Student: The target is a transcriptional regulator from the Burkholderia cepacia complex: MSEITQPKPEQIRQIIQKHGVTRSEAAEMVHVSINAWHKWSASEGSGDHRAMPLAAWELLLLKLGEHPSKKLVDA

The starting antibody Fv is: VH: EVQLVESGGGLVQPKGSLKLSCATSGFTFSKYAMHWVRQAPGKDLEWVARIQIKKLNYATYYAASVKDRITISRDDSQSMLYLEMNSLRSEDTAMYYCVRDVLVNNIMLPGFWGQGTTLTVSS VL: EIQMTQTTSSLSASLGDRVTISCRASQDIDGNLNWYQQQPDGAVKLLIYYASNLYSGVPSRFSGSGSGTDYSLTITNLEQEDIATYFCQQRDSPPHTFGGGTKLEIK

Structure prediction before any mutation:
Amino acid sequence: MSEITQPKPEQIRQIIQKHGVTRSEAAEMVHVSINAWHKWSASEGSGDHRAMPLAAWELLLLKLGEHPSKKLVDA
Amino acid sequence: EVQLVESGGGLVQPKGSLKLSCATSGFTFSKYAMHWVRQAPGKDLEWVARIQIKKLNYATYYAASVKDRITISRDDSQSMLYLEMNSLRSEDTAMYYCVRDVLVNNIMLPGFWGQGTTLTVSS
Amino acid sequence: EIQMTQTTSSLSASLGDRVTISCRASQDIDGNLNWYQQQPDGAVKLLIYYASNLYSGVPSRFSGSGSGTDYSLTITNLEQEDIATYFCQQRDSPPHTFGGGTKLEIK
């Protein structure tokens, strides 16, 4: 069974690039500001980096259809 | 082979309306975001609008210069992209390109461009 | 919206030369910059994606570099078919704005 783990900034940037989604669009998809998104995607060595909450990462994967074991369905 | 064929251009009067079409073939249309890009004679390329795929709720995005006058839409069952334009102005005179994203090394990029269709708004 | 500036509108160069075309963004675009070639007949094709990656089928004499707000396209060993207008485009946020273009001519 695949496990959702804390993403690295590289993974965050790469997954949205794969789907043609901008940083501002991705932030909206997980209900955060673009400033919060910037901190999550910043290089780990920078003073601006903050770890992306696992809940936000999982929501992003669900909305992009990249979740290893679950999918979103219409209401 | 991938084909993007724009049509529906022509001469219209100011404040008129026009609907551009892009007939696509050679790929699974529903998998790709689509764009309209225009170029006025002797001017820069200008991105006009983008429409996302169904998975992303067909979200639409517009340039400020055309917002509220232009609607991008798609019909996945017919593999068609549309651009409906109202309240046309002389500055809308341009070649209009249909543009498809391409997936390269897990990156979605606007890599396929049609040949364009010309819209002329008379003075 | 993000403004993209190509300060050089036209260049003249000789066959075999090396040229560099600049593009500046009004804010950090995190490498989300593409380069396009527009032929005289209007045909457009992708050259470079994400600042420095060469698109499939593009000759290796094309290269891209830069980060943050400052980017460049370099063409070495210029050939006749390189006569074109070169545009940058940011894709960091809508609207996905283009630069003003740089027309390259071979003298």

Tutor: Every structure and binding effect here is a computer prediction, not a measurement.

Student: Numbering each chain sequentially, with H: and L: marking the antibody's heavy and light chains, L:Asp30 grazes target Arg13 and Arg23, and L:Arg91 grazes target Gly20 and Thr22. Does L:D30E with L:R91Q weaken the interaction?

Tutor: No, the predicted interaction tightens, and this mutant becomes the parent sequence. L:Glu30 forms a salt bridge with target Arg23, probably thanks to its longer reach, while L:Gln91 just brushes Thr22. Either substitution could contribute.

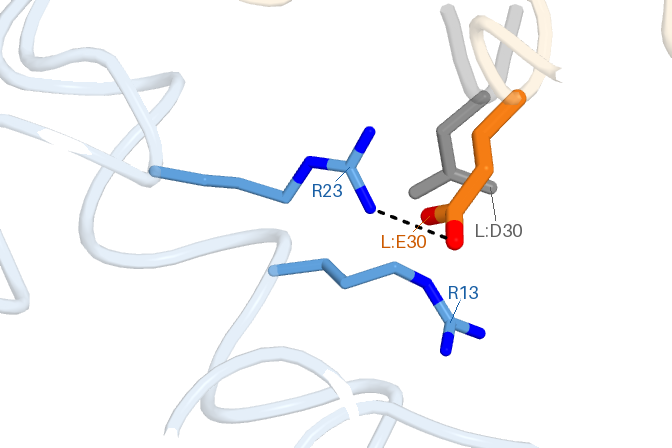
L:D30E beside target Arg13 and Arg23, with the old side chain gray, the new one orange and target residues blue. These views use one predicted model apiece and draw its polar contacts as dashes; some don't hold up in repeat predictions, and the text doesn't count them.

Student: H:Ile107 rests against target Gln17, which L:Tyr50 touches lightly. Tell me whether the H:I107N, L:Y50N mutant gains or loses affinity.

Tutor: It loses much of its predicted affinity, and no reliable bound arrangement emerges. Two small polar amides may cover Gln17 less well than the larger side chains they replace.

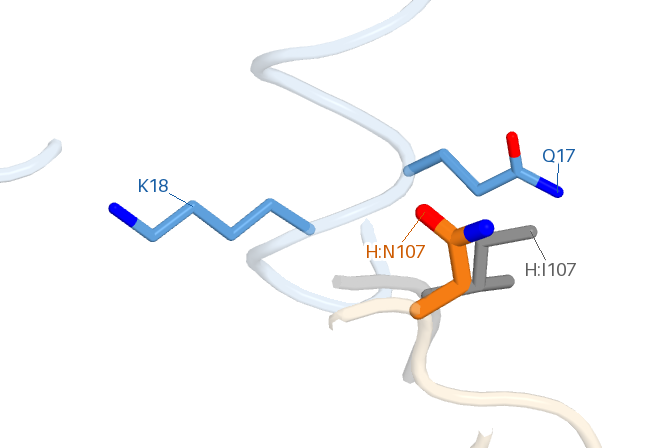
H:I107N beside target Gln17 and Lys18.

Student: L:Glu30 pairs with target Arg23, and L:Tyr50 skims Gln17. Does the L:E30Y, L:Y50F mutant retain less affinity than the parent sequence?

Tutor: Yes, it is predicted to retain less. L:Tyr30 lies against target Arg13 instead, L:Phe50 still skims Gln17, and H:Leu56 loses its contact with target Leu64. The aromatic contact may be a poor exchange for a salt bridge, though the missing hydroxyl at L:50 could also matter.

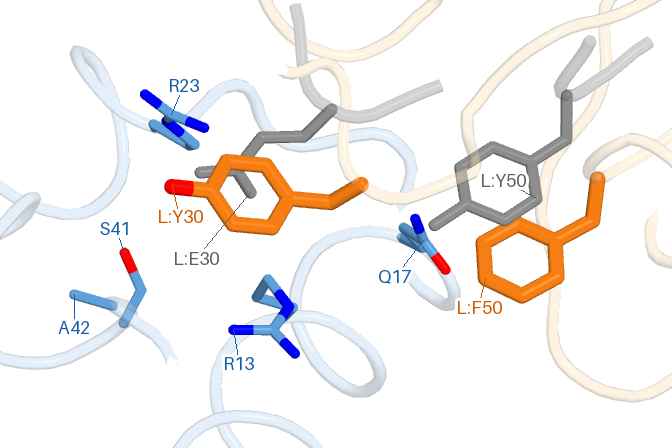
L:E30Y and L:Y50F with target Arg13, Gln17 and Arg23.

Student: L:Asn32 hydrogen-bonds to target Gln17, with L:Tyr50 just in reach of it. Is it correct to say that the L:N32Y, L:Y50E mutant outperforms the parent sequence?

Tutor: Incorrect; it underperforms badly in the prediction, with no trustworthy placement on the target. A bulky ring may disrupt the hydrogen bond, and glutamate adds a charge beside a neutral partner.

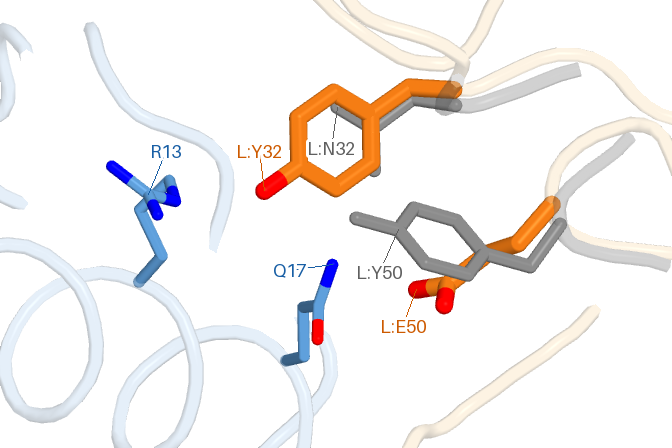
L:N32Y and L:Y50E laid onto the parent's pose, near target Arg13 and Gln17.

Student: H:Leu56 sits against target Leu64, and L:Glu30 has its salt bridge to Arg23. How would H:L56V with L:E30Q change engagement with the target?

Tutor: It greatly weakens the modelled engagement, leaving the complex uncertain. Valine is shorter and glutamine is uncharged, so a hydrophobic contact and a charge pair plausibly disappear together.

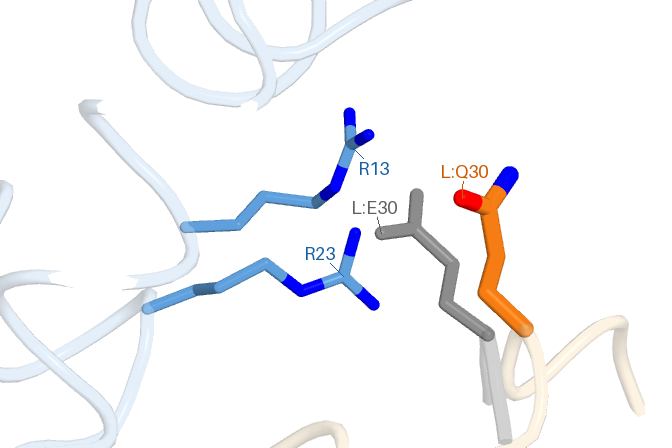
L:E30Q superimposed on the parent's pose, near target Arg13 and Arg23.

Student: H:Leu56 still contacts target Leu64, while L:His96 grazes Thr22. What is the net effect of H:L56F with L:H96Y?

Tutor: A net gain in predicted binding, making this the parent sequence. H:Phe56 nestles against target His19, Val21, Met29 and Leu64, whereas L:Tyr96 only grazes Thr22. Target Glu25 gains a hydrogen bond from H:Gln52 and loses its salt bridge with H:Arg50. A ring filling that largely hydrophobic patch is the likeliest explanation, although the substitutions are not separated.

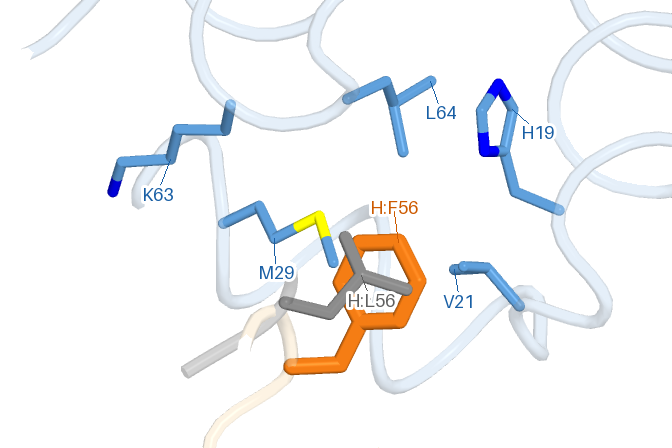
H:L56F among target His19, Val21, Met29, Lys63 and Leu64.

Student: H:Ile107 now makes only glancing contact with target Gln17 and Lys18. Does H:I107M weaken the interaction?

Tutor: Yes, it sharply weakens the predicted interaction, and no dependable pose remains. Such light contacts don't explain so large a loss. Perhaps the longer, flexible methionine fits poorly within this loop.

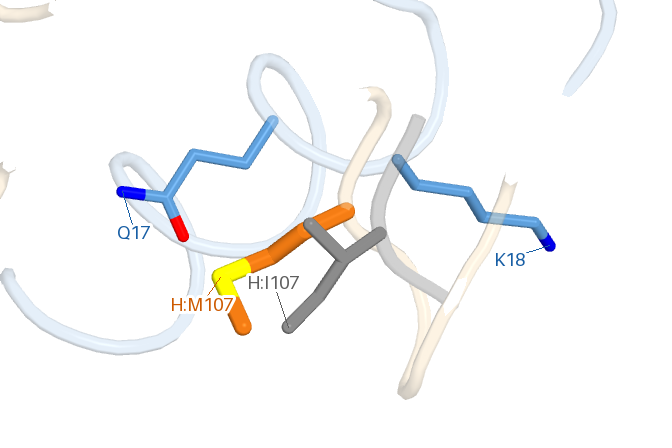
H:I107M beside target Gln17 and Lys18.

Student: H:Val104 has no consistent target contact, while H:Asn106 leans on target Lys18 and shares a backbone hydrogen bond with it. Tell me whether the H:V104I, H:N106G mutant gains or loses affinity.

Tutor: It loses a great deal of computed affinity, and its position on the target is unresolved. Extra bulk at H:104, glycine's flexibility at H:106, or both might unsettle CDR-H3.

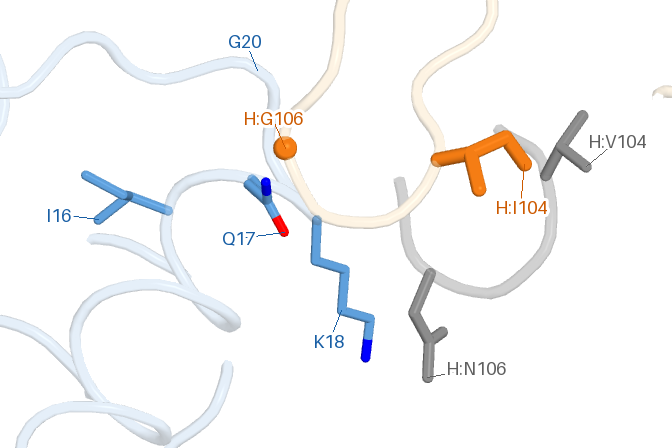
H:V104I and H:N106G laid onto the parent's pose, with target Ile16, Gln17, Lys18 and Gly20.

Student: H:Phe56 covers target His19, Val21, Met29 and Leu64, and L:Tyr96 brushes Thr22. Does the H:F56W, L:Y96H mutant retain less affinity than the parent sequence?

Tutor: Yes, far less is predicted, with no convincing complex. Earlier parents dock with L:His96, so tryptophan may be too large for the patch, though the return to histidine could contribute.

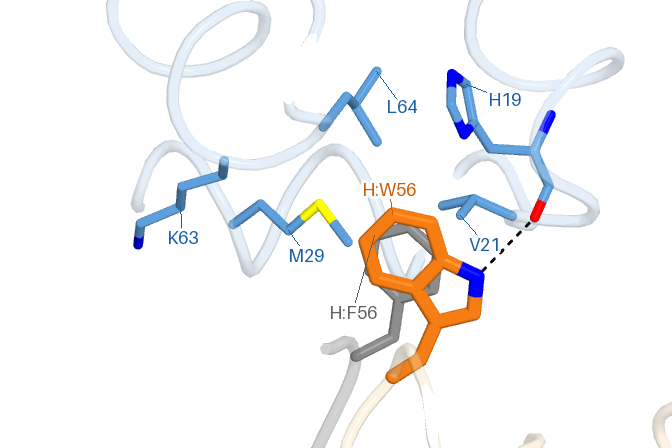
H:F56W among target His19, Val21, Met29, Lys63 and Leu64.

Student: L:Pro95 makes no lasting contact with the target. Is it correct to say that L:P95V outperforms the parent sequence?

Tutor: Correct; it is predicted to bind far better and becomes the parent sequence. L:Val95 has no regular target contact either, but H:Arg50 regains its salt bridge with target Glu25, and L:Glu30 lies along Arg23, restoring a salt bridge that had lapsed. Hydrogen bonds from H:Arg50 to target Gly20 and from H:Gln52 to Glu25 go, as does the packing of H:Asn106 against Lys18. The effect seems indirect: removing proline may let CDR-L3 relax and the antibody seat differently.

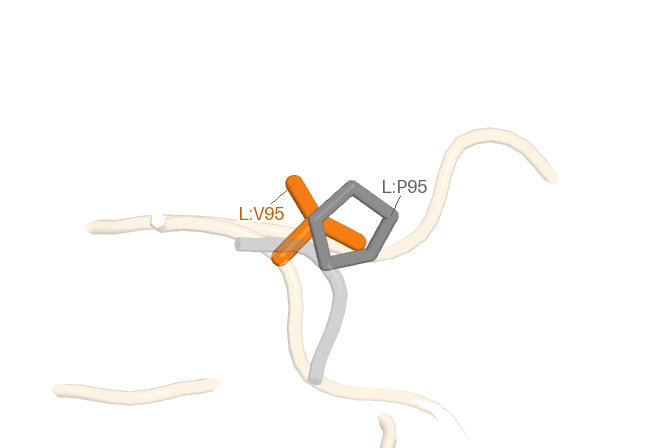
L:P95V, with the previous binder laid onto the new pose and no target residue close enough to draw.

Student: H:Asn106 keeps its backbone hydrogen bond with target Lys18, and L:Asp28 just reaches Arg23. How would H:N106G with L:D28E change engagement?

Tutor: It leaves predicted engagement about the same, so the parent sequence stays. H:Gly106 keeps the bond, which needs no side chain, and L:Glu28 remains marginal to Arg23. This casts suspicion on H:V104I in the earlier pairing, although the parent differs.

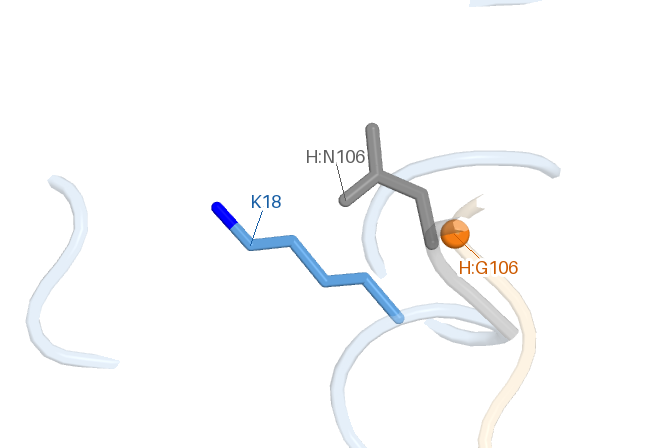
H:N106G beside target Lys18.

Student: L:Asp92 forms a salt bridge with target Arg23, and L:Ser93 skims Thr22. What is the net effect of L:D92Y with L:S93N?

Tutor: A large net loss in computed binding. L:Tyr92 lies against Arg23 and hydrogen-bonds to it, and L:Asn93 skims Thr22 and Arg23. H:Tyr61 gains a hydrogen bond to target Glu25 and L:Pro94 meets Thr22, but L:Glu30 loses its hold on Arg23. Both salt bridges to that arginine are gone, and the new neutral contacts apparently cannot compensate.

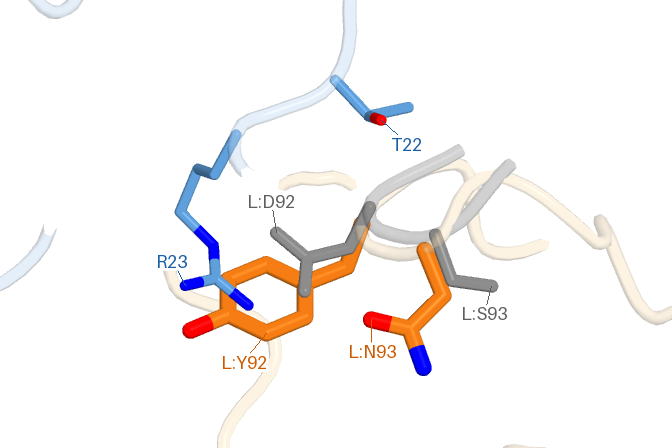
L:D92Y and L:S93N beside target Thr22 and Arg23.

Student: H:Met108 shares a backbone hydrogen bond with target Gln17 and covers His19 and Gly20, while L:Pro94 rests on Glu25. Does H:M108N with L:P94L weaken the interaction?

Tutor: Yes, the modelled interaction weakens severely, and the antibody cannot be placed reliably. Asparagine probably cannot match methionine's nonpolar packing, and leucine may reshape CDR-L3.

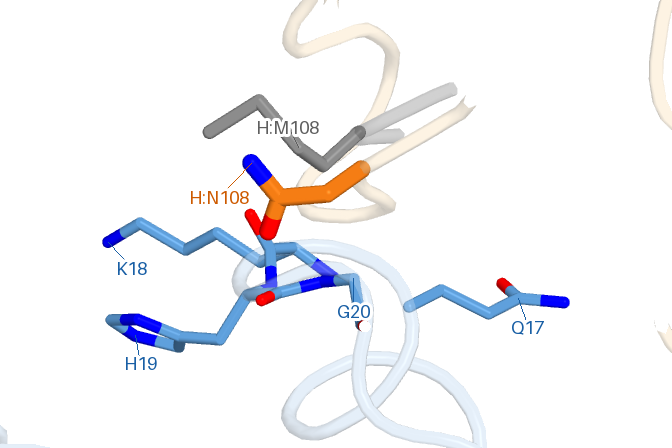
H:M108N superimposed on the parent's pose, with target Gln17, Lys18, His19 and Gly20.

Student: H:Arg50 pairs with target Glu25, and L:Ser93 lightly touches Thr22. Tell me whether the H:R50D, L:S93I mutant gains or loses affinity.

Tutor: It is expected to lose affinity heavily, and no credible pose appears. Aspartate would face the like-charged Glu25, plausibly turning attraction into repulsion, though the isoleucine's share is unknown.

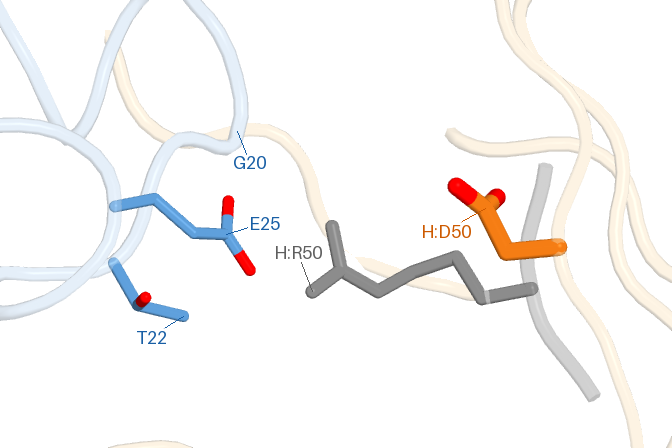
H:R50D laid onto the parent's pose, near target Gly20, Thr22 and Glu25.

Student: H:Phe56 spans target His19, Val21, Met29 and Leu64, and L:Tyr50 now presses against Gln17 and hydrogen-bonds to it. Does the H:F56M, L:Y50R mutant retain less affinity than the parent sequence?

Tutor: Yes, it retains less predicted affinity. H:Met56 reaches only His19 and Val21, L:Arg50 contacts Gln17 without the hydrogen bond, and H:Leu103 comes away from target Lys18. Thinner contact at both sites likely explains the decline.

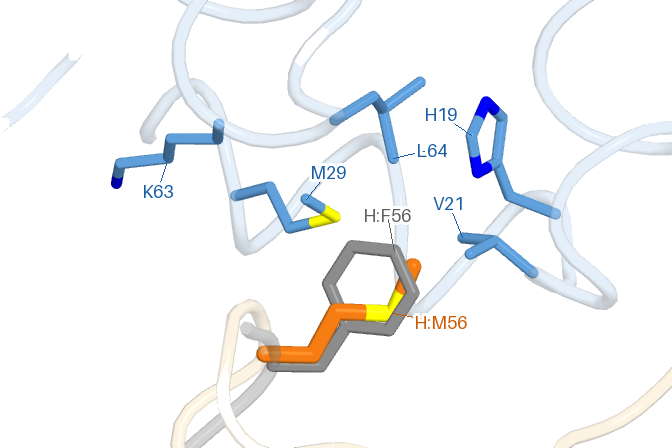
H:F56M among target His19, Val21, Met29, Lys63 and Leu64.

Student: H:Ile107 grazes target Gln17 and Lys18, and L:Ser93 grazes Thr22. Is it correct to say that the H:I107S, L:S93T mutant outperforms the parent sequence?

Tutor: Incorrect; predicted performance is on par, and the parent sequence is kept. H:Ser107 sits against Gln17 and hydrogen-bonds to it, while L:Thr93 still grazes Thr22. Target Lys18 loses its contact with H:Leu103 and its backbone bond to H:Asn106, so gains and losses may cancel.

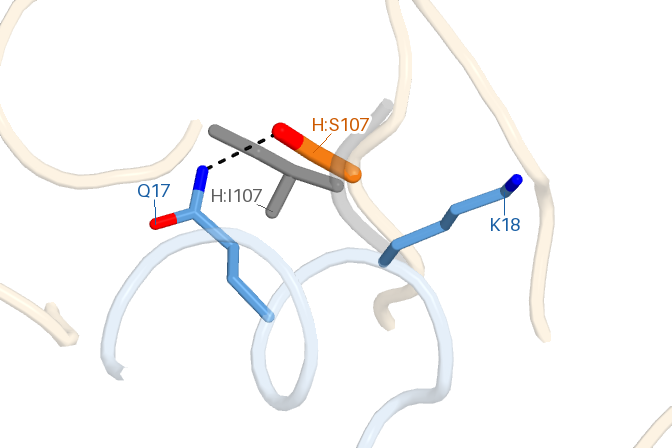
H:I107S beside target Gln17 and Lys18.

Student: Which design is best overall?

Tutor: The one carrying H:L56F, L:D30E, L:R91Q, L:P95V and L:H96Y. It is predicted to bind far better than the start, with a confidently modelled interface: VH: EVQLVESGGGLVQPKGSLKLSCATSGFTFSKYAMHWVRQAPGKDLEWVARIQIKKFNYATYYAASVKDRITISRDDSQSMLYLEMNSLRSEDTAMYYCVRDVLVNNIMLPGFWGQGTTLTVSS VL: EIQMTQTTSSLSASLGDRVTISCRASQDIEGNLNWYQQQPDGAVKLLIYYASNLYSGVPSRFSGSGSGTDYSLTITNLEQEDIATYFCQQQDSPVYTFGGGTKLEIK

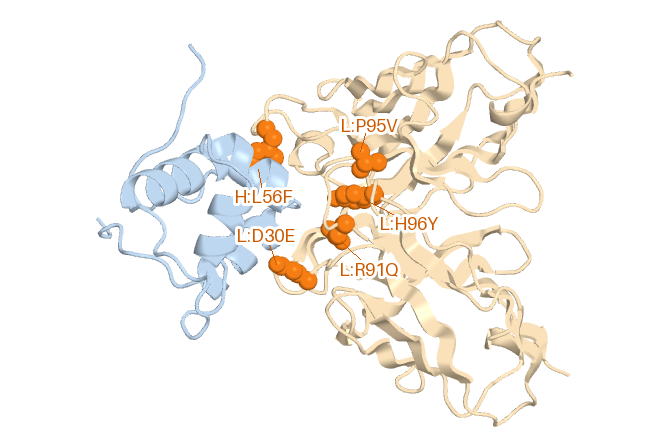
The final complex, with the target pale blue, the binder pale orange and side chains that differ from the start as orange spheres.

Student: What does this target want from a binder?

Tutor: The predictions favor complementary charges: acidic L:Glu30 and L:Asp92 around target Arg23, and basic H:Arg50 opposite Glu25. On the target patch of His19, Val21, Met29 and Leu64, they favor phenylalanine at H:56, with H:Lys55 hydrogen-bonding alongside. Along target Gln17 to Gly20, the best model has backbone hydrogen bonds from H:106 and H:108, nonpolar packing from H:Leu103 and H:Met108, and further hydrogen bonds from H:Gln52 and L:Tyr50. Valine at L:95, despite having no steady contact, is the only gain traced to a single substitution.

They disfavor methionine at H:107, and mutants that remove or reverse those charges, put valine, methionine or tryptophan at H:56, or replace L:Asn32, L:Tyr50 or H:Met108. Apart from H:I107M, these warnings come from paired substitutions, so each residue's blame is an inference.